# Designing an antibody against an EexN family lipoprotein

A lone tyrosine is the only aromatic residue in this largely helical site on an EexN family lipoprotein from Serratia fonticola. The binder is an antibody Fv, numbered sequentially along each chain rather than by an antibody scheme.

Target sequence: MKLKVMLLIISSILISGCGEEEVKSKQWWIEHPEETVNKYLECKKSGKDTPNCRNISDASIHLSKIHEPMKRIAKEEADKIKKDRGL

Starting design: VH: QVQLVQSGAEVKKPGSSVKVSCKASGGSFSKSIIGWVRQAPGQGLEWVGSVIPLWGRKNYARKFQGRVTITADKSSNIAYMELTSLRFEDTAVYYCARSRGLGNSILAYGLYSAMEVWGQGTTVTVSS VL: QSALTQPPSASGSPGQSVTISCTGTYNDDGDFDFVSWYQQHAGKVPKLMIFEVSRRPSGVPDRFSGSKSGNTASLTVSGLQAEDEADYYCSSYDEDDQEIVFGGGTKLTVL

Modelled complex:
């Protein structure tokens, strides 16, 4: 097996085995709406300030206008705020 | 007690840039909304843009897109508004203002719009 | 909705009531659930008087009240006093453009 193939296998194993999440660009998140929905929900639940949570902010706002799962989440957030405030 | 203290007045030439700072004390800075509102002499209030410091979520009024950058530094509790390519009509008092955030729910942004605490204002004068 | 329309002026005598309107162009009722009103005396910073249509922050007298009907919000100042002479701005959120919008302002004169 060539050295290049072993390096690729080792790199893949290290990413999976470390549990550390690869940081994706803002543009990557815009281009991957299902992943962005899942990541937004994770960021919302945790409240943690991570590079990926920063990078999905613009993507989530954009998708809330055009992507039905994110539209629904945005509506649910608004409805909850109104309910909590008795509106 | 929540307070917002802004940087001092600025005199700028057309085509230059200005960066106004807004230091917040009290309350949770990271989950609040910091908005920027300007008022030209004798004119009404005009929203420029806002930031939620938690993840740096930003919204800009369309009129200012391409010329404004709003940022927040959570370590110092300072928000910034930078306006570039200054024109004579950018002469105004620039206010920062704080709205209460509702935790981690950033998609309902506009529902946080009530600006409860205002900075003292920063006068920016654009003259040749 | 890209604009909020307010009358440019309003007036009343001490002790009377004055109502200032704020009308959007293409809102449903939900757009006006979070209307705010600001008072600004000459040379001073704006002050939040009403939020969420009808709620008052601590320290705002109950003679300031807010309401809405359809795409029109109203600020009513009752028991008018000389210190109520100021500019008043409504504000809401434009969901389509995701922008905070202010009305053009109403100069309230106490006669």
């Amino acid at each position: 097996m060539k050295l290049k193939v072993m390096l690729l296998i080792i790199s893949s194993i290290l990413i999976s085995g470390c549990g550390e999440e690869e940081v994706k660009s803002k543009q990557w998140w815009i281009e991957h709406p299902e992943e962005t929905v899942n990541k937004y929900l994770e960021c919302k639940k945790s409240g943690k300030d991570t590079p990926n949570c920063r990078n999905i902010s613009d993507a989530s706002i954009h998708l809330s206008k055009i992507h039905e799962p994110m539209k629904r989440i945005a509506k649910e957030e608004a409805d909850k705020i109104k309910k909590d405030r008795g509106l | 007690q929540v307070q917002l203290v802004q940087s001092g007045a600025e005199v700028k030439k057309p085509g230059s840039s200005v960066k106004v700072s807004c230091k917040a004390s009290g309350g949770s800075f990271s989950k609040s909304i910091i908005g920027w509102v300007r008022q030209a002499p004798g004119q009404g209030l005009e929203w420029v843009g806002s930031v939620i410091p938690l993840w740096g979520r930003k919204n800009y009024a369309r009129k200012f897109q391409g010329r404004v950058t709003i940022t927040a530094d959570k370590s110092s509790n300072i928000a910034y508004m930078e306006l570039t390519s200054l024109r004579f009509e950018d002469t105004a008092v620039y206010y920062c203002a704080r709205s209460r955030g509702l935790g981690n729910s950033i998609l309902a942004y506009g529902l946080y719009s009530a600006m409860e605490v205002w900075g003292q204002g920063t006068t920016v004068t654009v003259s040749s | 909705q890209s604009a909020l329309t307010q009358p440019p002026s309003a007036s009343g005598s001490p002790g009377q009531s004055v109502t200032i309107s704020c009308t959007g162009t293409y809102n449903d009722d939900g757009d006006f659930d979070f209307v705010s009103w600001y008072q600004q005396h000459a040379g001073k910073v704006p002050k939040l008087m009403i939020f969420e249509v009808s709620r008052r922050p601590s320290g705002v007298p109950d003679r300031f009240s807010g309401s809405k009907s359809g795409n029109t919000a109203s600020l009513t100042v009752s028991g008018l006093q000389a210190e109520d002479e100021a500019d008043y701005y409504c504000s809401s959120y434009d969901e389509d453009d995701q922008e905070i919008v202010f009305g053009g302002g109403t100069k309230l004169t106490v006669l």

All structures and outcomes here are computed, not measured. Each mutant is made from the running best and compared with it.

## Heavy-chain I to F at position 106, light-chain R to K at position 55

How does this pair affect recognition of the target?

Result: Predicted recognition is essentially the same, so neither mutation is kept. In CDR-H3, F106 lies against target Y40 as isoleucine did and adds a backbone hydrogen bond to target E77. In CDR-L2, K55 loses arginine's hydrogen bond to the target R85 backbone. Gain and loss may cancel.

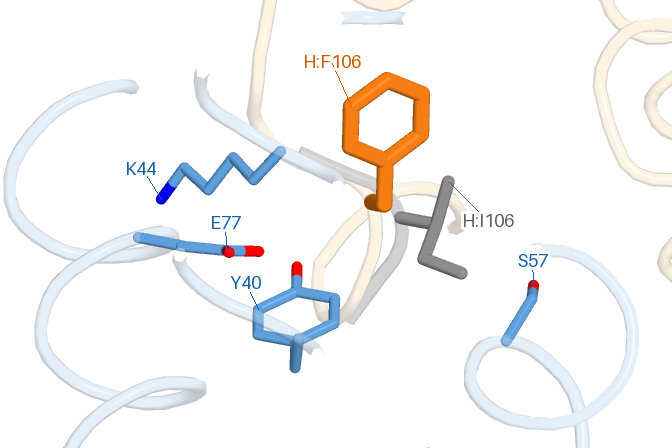
Heavy-chain I to F at position 106 near target Y40, K44 and E77, with the old side chain gray, the new one orange and target residues blue. Only one of the repeated predictions is pictured each time, with dashes for its possible hydrogen bonds; some don't hold up in repeat predictions, and the text doesn't count them.

## Heavy-chain R to Y at position 57, light-chain Q to H at position 98

Do these mutations weaken the interaction?

Result: No, it is predicted to tighten, and this mutant becomes the running best. In CDR-H2, tyrosine keeps arginine's contacts with target S57 and I61 and also reaches Y40 and S60. In CDR-L3, histidine meets target K65 as glutamine did. The ring's wider packing may help, but the mutations are not separated.

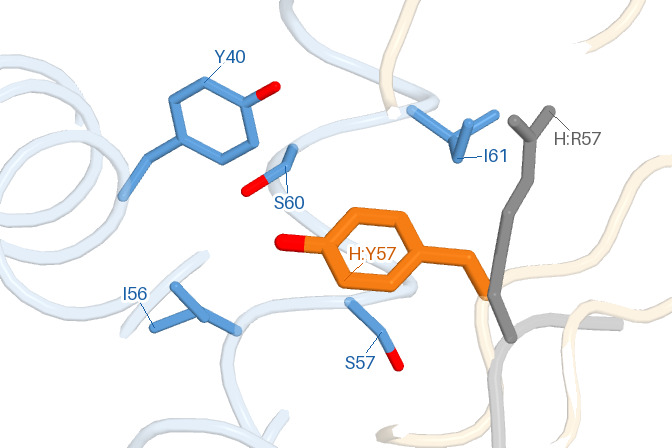
Heavy-chain R to Y at position 57, with target Y40, S57, S60 and I61.

## Heavy-chain L to D at position 107, light-chain E to Q at position 52

How would you characterise this pair's effect on binding?

Result: Very unfavourable: predicted binding suffers badly. The model cannot place this mutant reliably, so any explanation is tentative. Aspartate puts a charge where CDR-H3 leucine nestled among target Y40, M70 and A74. In CDR-L2, glutamine removes the charge that paired with target R85.

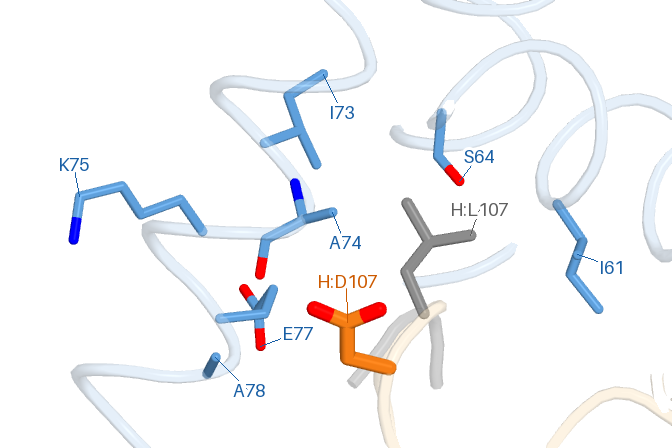
Heavy-chain L to D at position 107, with target I61, I73, A74 and E77.

## Heavy-chain Y to L at position 112

Is this CDR-H3 mutant better, worse or a tie?

Result: Worse, by prediction. Leucine still touches target I81, but heavy-chain L107 loses its backbone hydrogen bond to target Y40. The larger ring may help hold the loop in position.

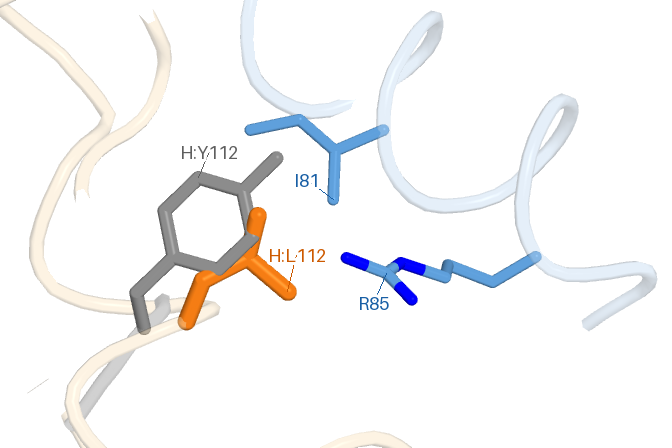
Heavy-chain Y to L at position 112, with target I81 and R85.

## Heavy-chain W to Y at position 55

Would this CDR-H2 mutation disrupt binding?

Result: Yes, predicted binding is severely disrupted. Tryptophan covers target C43, G47, K48, C53 and R54 and hydrogen-bonds to the K48 backbone. Tyrosine retains only G47, and heavy-chain Y57 slips off target Y40 and S60. A single ring probably cannot replace the broad indole and its NH donor.

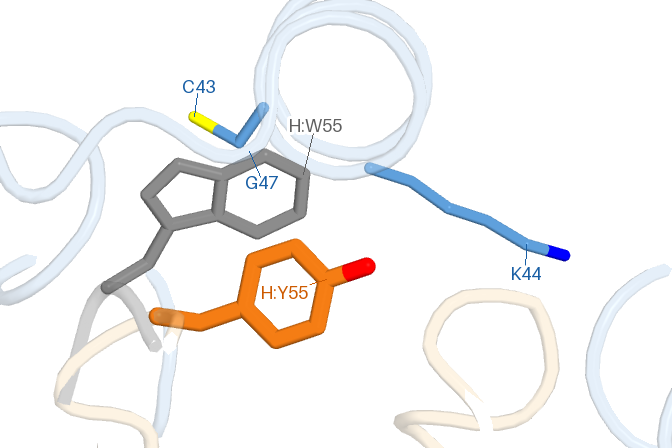
Heavy-chain W to Y at position 55, with target C43, K44 and G47 and the old binder laid onto the new pose.

## Heavy-chain L to T at position 111

Would this CDR-H3 mutant lose grip on the target?

Result: Yes, its grip is expected to loosen. Leucine rests on target A78 and I81, whereas threonine makes no lasting contact. It seems too short and polar for this hydrophobic patch.

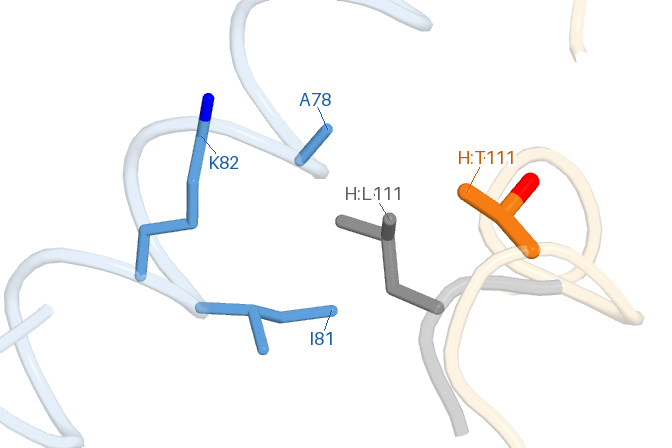
Heavy-chain L to T at position 111, with target A78, I81 and K82.

## Heavy-chain L to N at position 107, light-chain G to S at position 30

What do these mutations do to recognition?

Result: Predicted recognition suffers greatly. Asparagine trades leucine's extensive packing for a hydrogen bond to the target A74 backbone. In CDR-L1, glycine only grazes target K82, and serine has no stable contact. As with aspartate, lost hydrophobic packing is the likely cost, though neither substitution is tested alone.

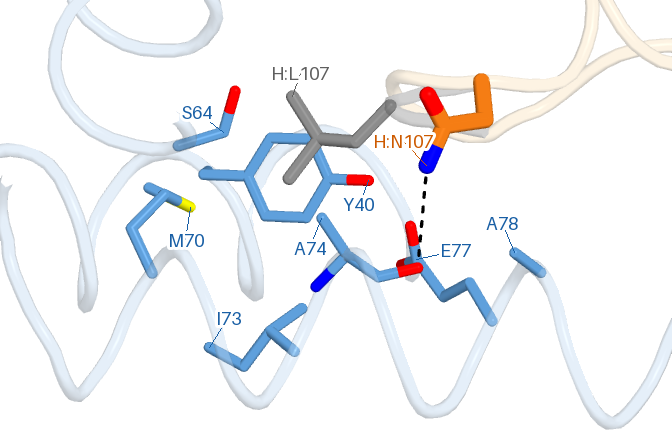
Heavy-chain L to N at position 107, with target Y40, S64, M70 and A74.

## Heavy-chain Y to R at position 57, light-chain R to K at position 55

Does this combination weaken the interaction?

Result: Yes, the model weakens it sharply. Restored arginine keeps target S57 and I61 but gives up Y40 and S60, while lysine loses the hydrogen bond to the target R85 backbone. Both losses may contribute.

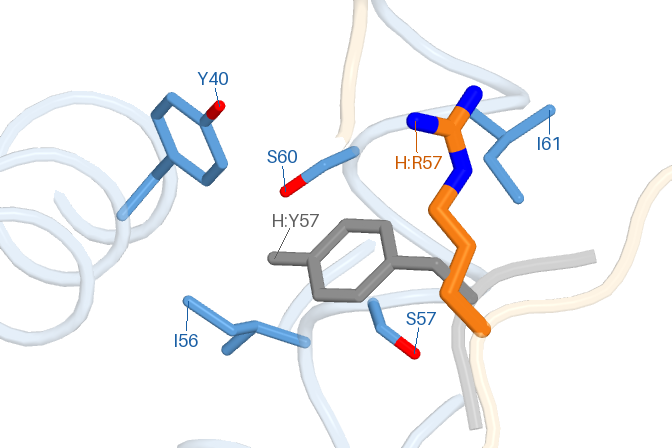
Heavy-chain Y to R at position 57, with target Y40, S57, S60 and I61.

## Heavy-chain I to F at position 106

What effect does this mutation have on its own?

Result: Strongly favourable: predicted binding improves greatly, making this the running best. Phenylalanine keeps isoleucine's packing on target Y40 and backbone hydrogen bond to E77, then adds packing on K44 and a backbone hydrogen bond to Y40. Its flat ring plausibly spans the target's tyrosine and the lysine's aliphatic stem. The earlier tie involved another background and an accompanying light-chain mutation.

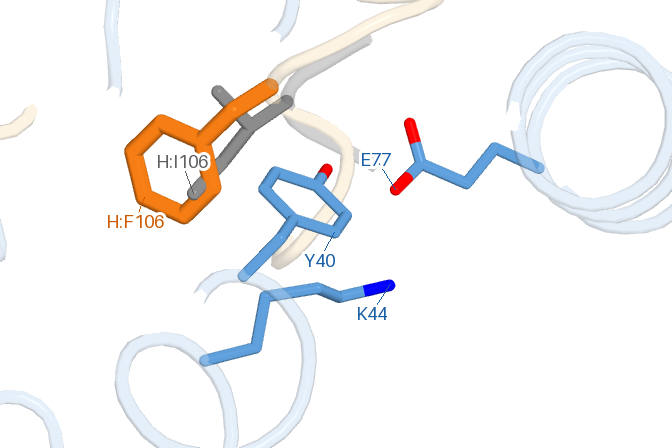
Heavy-chain I to F at position 106, with target Y40, K44 and E77.

## Heavy-chain A to G at position 108

Which tag fits this CDR-H3 mutant: better, worse or tie?

Result: Worse, by a large predicted margin. Alanine sits against target E77 and A78, its backbone hydrogen-bonded to E77, while glycine holds no consistent contact. Removing the methyl group probably costs packing and makes the loop more flexible.

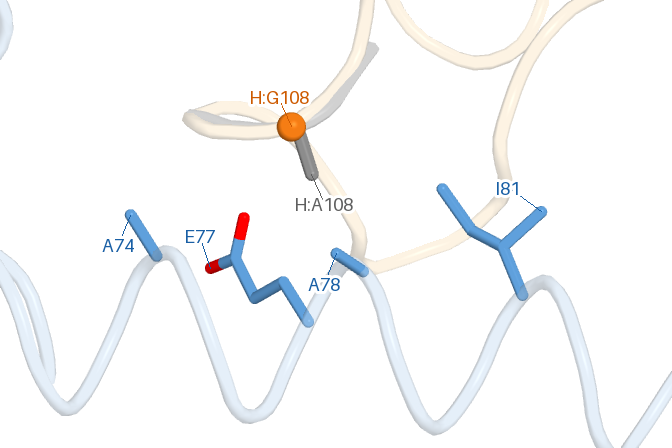
Heavy-chain A to G at position 108, with target A74, E77 and A78.

## Heavy-chain W to Y at position 55, light-chain H to D at position 98

Would this pair disrupt binding?

Result: Yes, heavily, according to the prediction. Tyrosine abandons tryptophan's patch and touches only target S57. Aspartate merely brushes target K65, which histidine lay against. The tryptophan substitution was very costly alone, so aspartate's share is unclear.

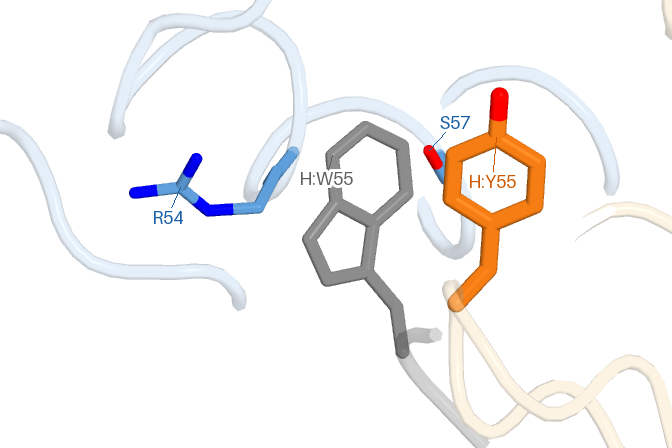
Heavy-chain W to Y at position 55, with target R54 and S57 and the old binder laid onto the new pose.

## Light-chain R to K at position 55 and H to D at position 98

Would this double mutant lose grip?

Result: Yes, its modelled grip loosens a great deal. Aspartate now forms a salt bridge with target K65, but lysine loses the hydrogen bond to the target R85 backbone, and heavy-chain W55 leaves target G47 and K48. A new charge pair does not guarantee a better interface.

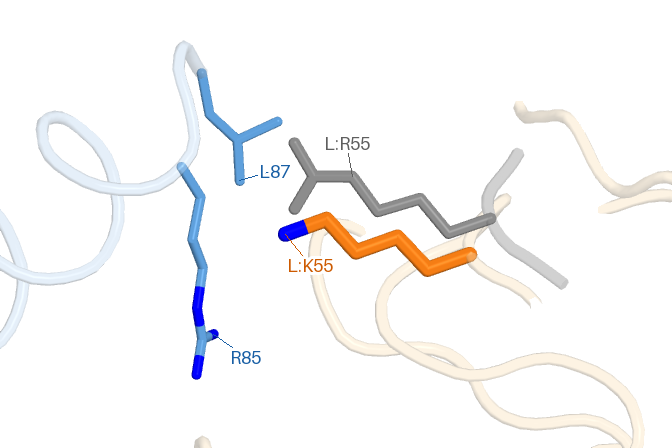
Light-chain R to K at position 55, with target R85 and L87.

## Heavy-chain L to I at position 54 and A to G at position 108

How does recognition respond to these mutations?

Result: It is predicted to suffer greatly. In CDR-H2, isoleucine touches target D49 as leucine did. Glycine keeps the backbone hydrogen bond to target E77 this time but again loses packing on E77 and A78. Given its effect alone, glycine could account for the decline.

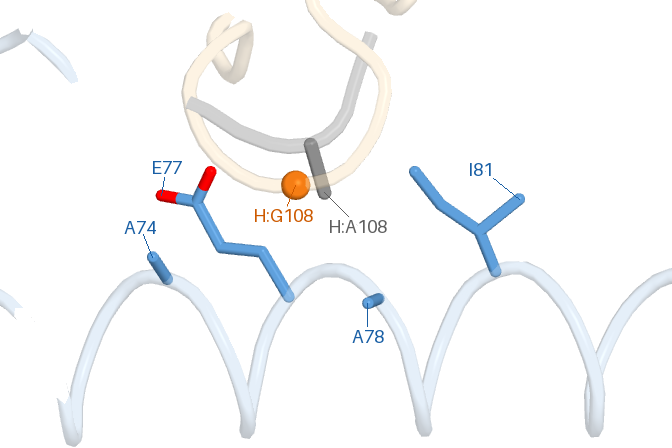
Heavy-chain A to G at position 108, with target A74, E77 and A78.

## Light-chain R to K at position 55

Does this mutation alone weaken the interaction?

Result: Yes, the computed interaction weakens. Here lysine preserves the hydrogen bond to the target R85 backbone, so local contacts do not explain the outcome. Farther away, heavy-chain F106 loses contact with target K44.

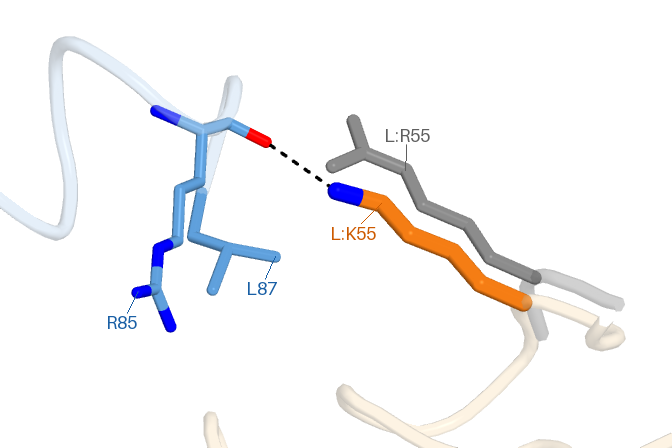
Light-chain R to K at position 55, with target R85 and L87.

## Heavy-chain F to L at position 106

How would you characterise this mutation's effect?

Result: Unfavourable: predicted binding suffers. Like isoleucine, leucine keeps the packing on target Y40 and the backbone hydrogen bond to E77, but lacks the K44 contact and the backbone hydrogen bond to Y40. Hydrophobicity alone appears less effective than an aromatic ring.

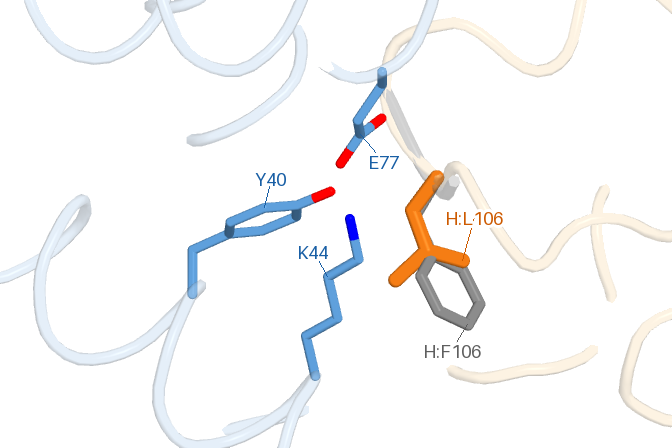
Heavy-chain F to L at position 106, with target Y40, K44 and E77.

## What this target wants

The overall best carries heavy-chain R to Y at position 57 and I to F at position 106, plus light-chain Q to H at position 98. Its interface is confidently modelled, and its predicted binding is far better than the starting design's.

Final design: VH: QVQLVQSGAEVKKPGSSVKVSCKASGGSFSKSIIGWVRQAPGQGLEWVGSVIPLWGYKNYARKFQGRVTITADKSSNIAYMELTSLRFEDTAVYYCARSRGLGNSFLAYGLYSAMEVWGQGTTVTVSS VL: QSALTQPPSASGSPGQSVTISCTGTYNDDGDFDFVSWYQQHAGKVPKLMIFEVSRRPSGVPDRFSGSKSGNTASLTVSGLQAEDEADYYCSSYDEDDHEIVFGGGTKLTVL

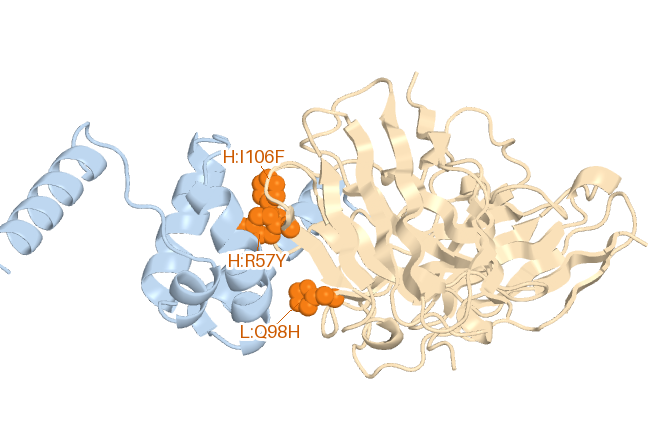
The final complex, with the target pale blue, the binder pale orange and side chains that differ from the start as orange spheres.

The predictions favor aromatic rings around target Y40: heavy-chain F106 and, less certainly, Y57. Heavy-chain W55 supplies a broad ring for the patch around target C43, K48 and C53. In CDR-H3, they favor hydrophobic L107 between target Y40, M70 and A74, the small methyl of A108 against target E77 and A78, and bulky L111 and Y112 over target I81. Near target R85, they prefer light-chain R55 to lysine. Light-chain E52 and H98 meet target R85 and K65, though neither is tested alone.

The predictions argue against shrinking these side chains or putting glycine at heavy-chain 108. Evidence from paired mutations also discourages polar residues at heavy-chain 107 and aspartate at light-chain 98.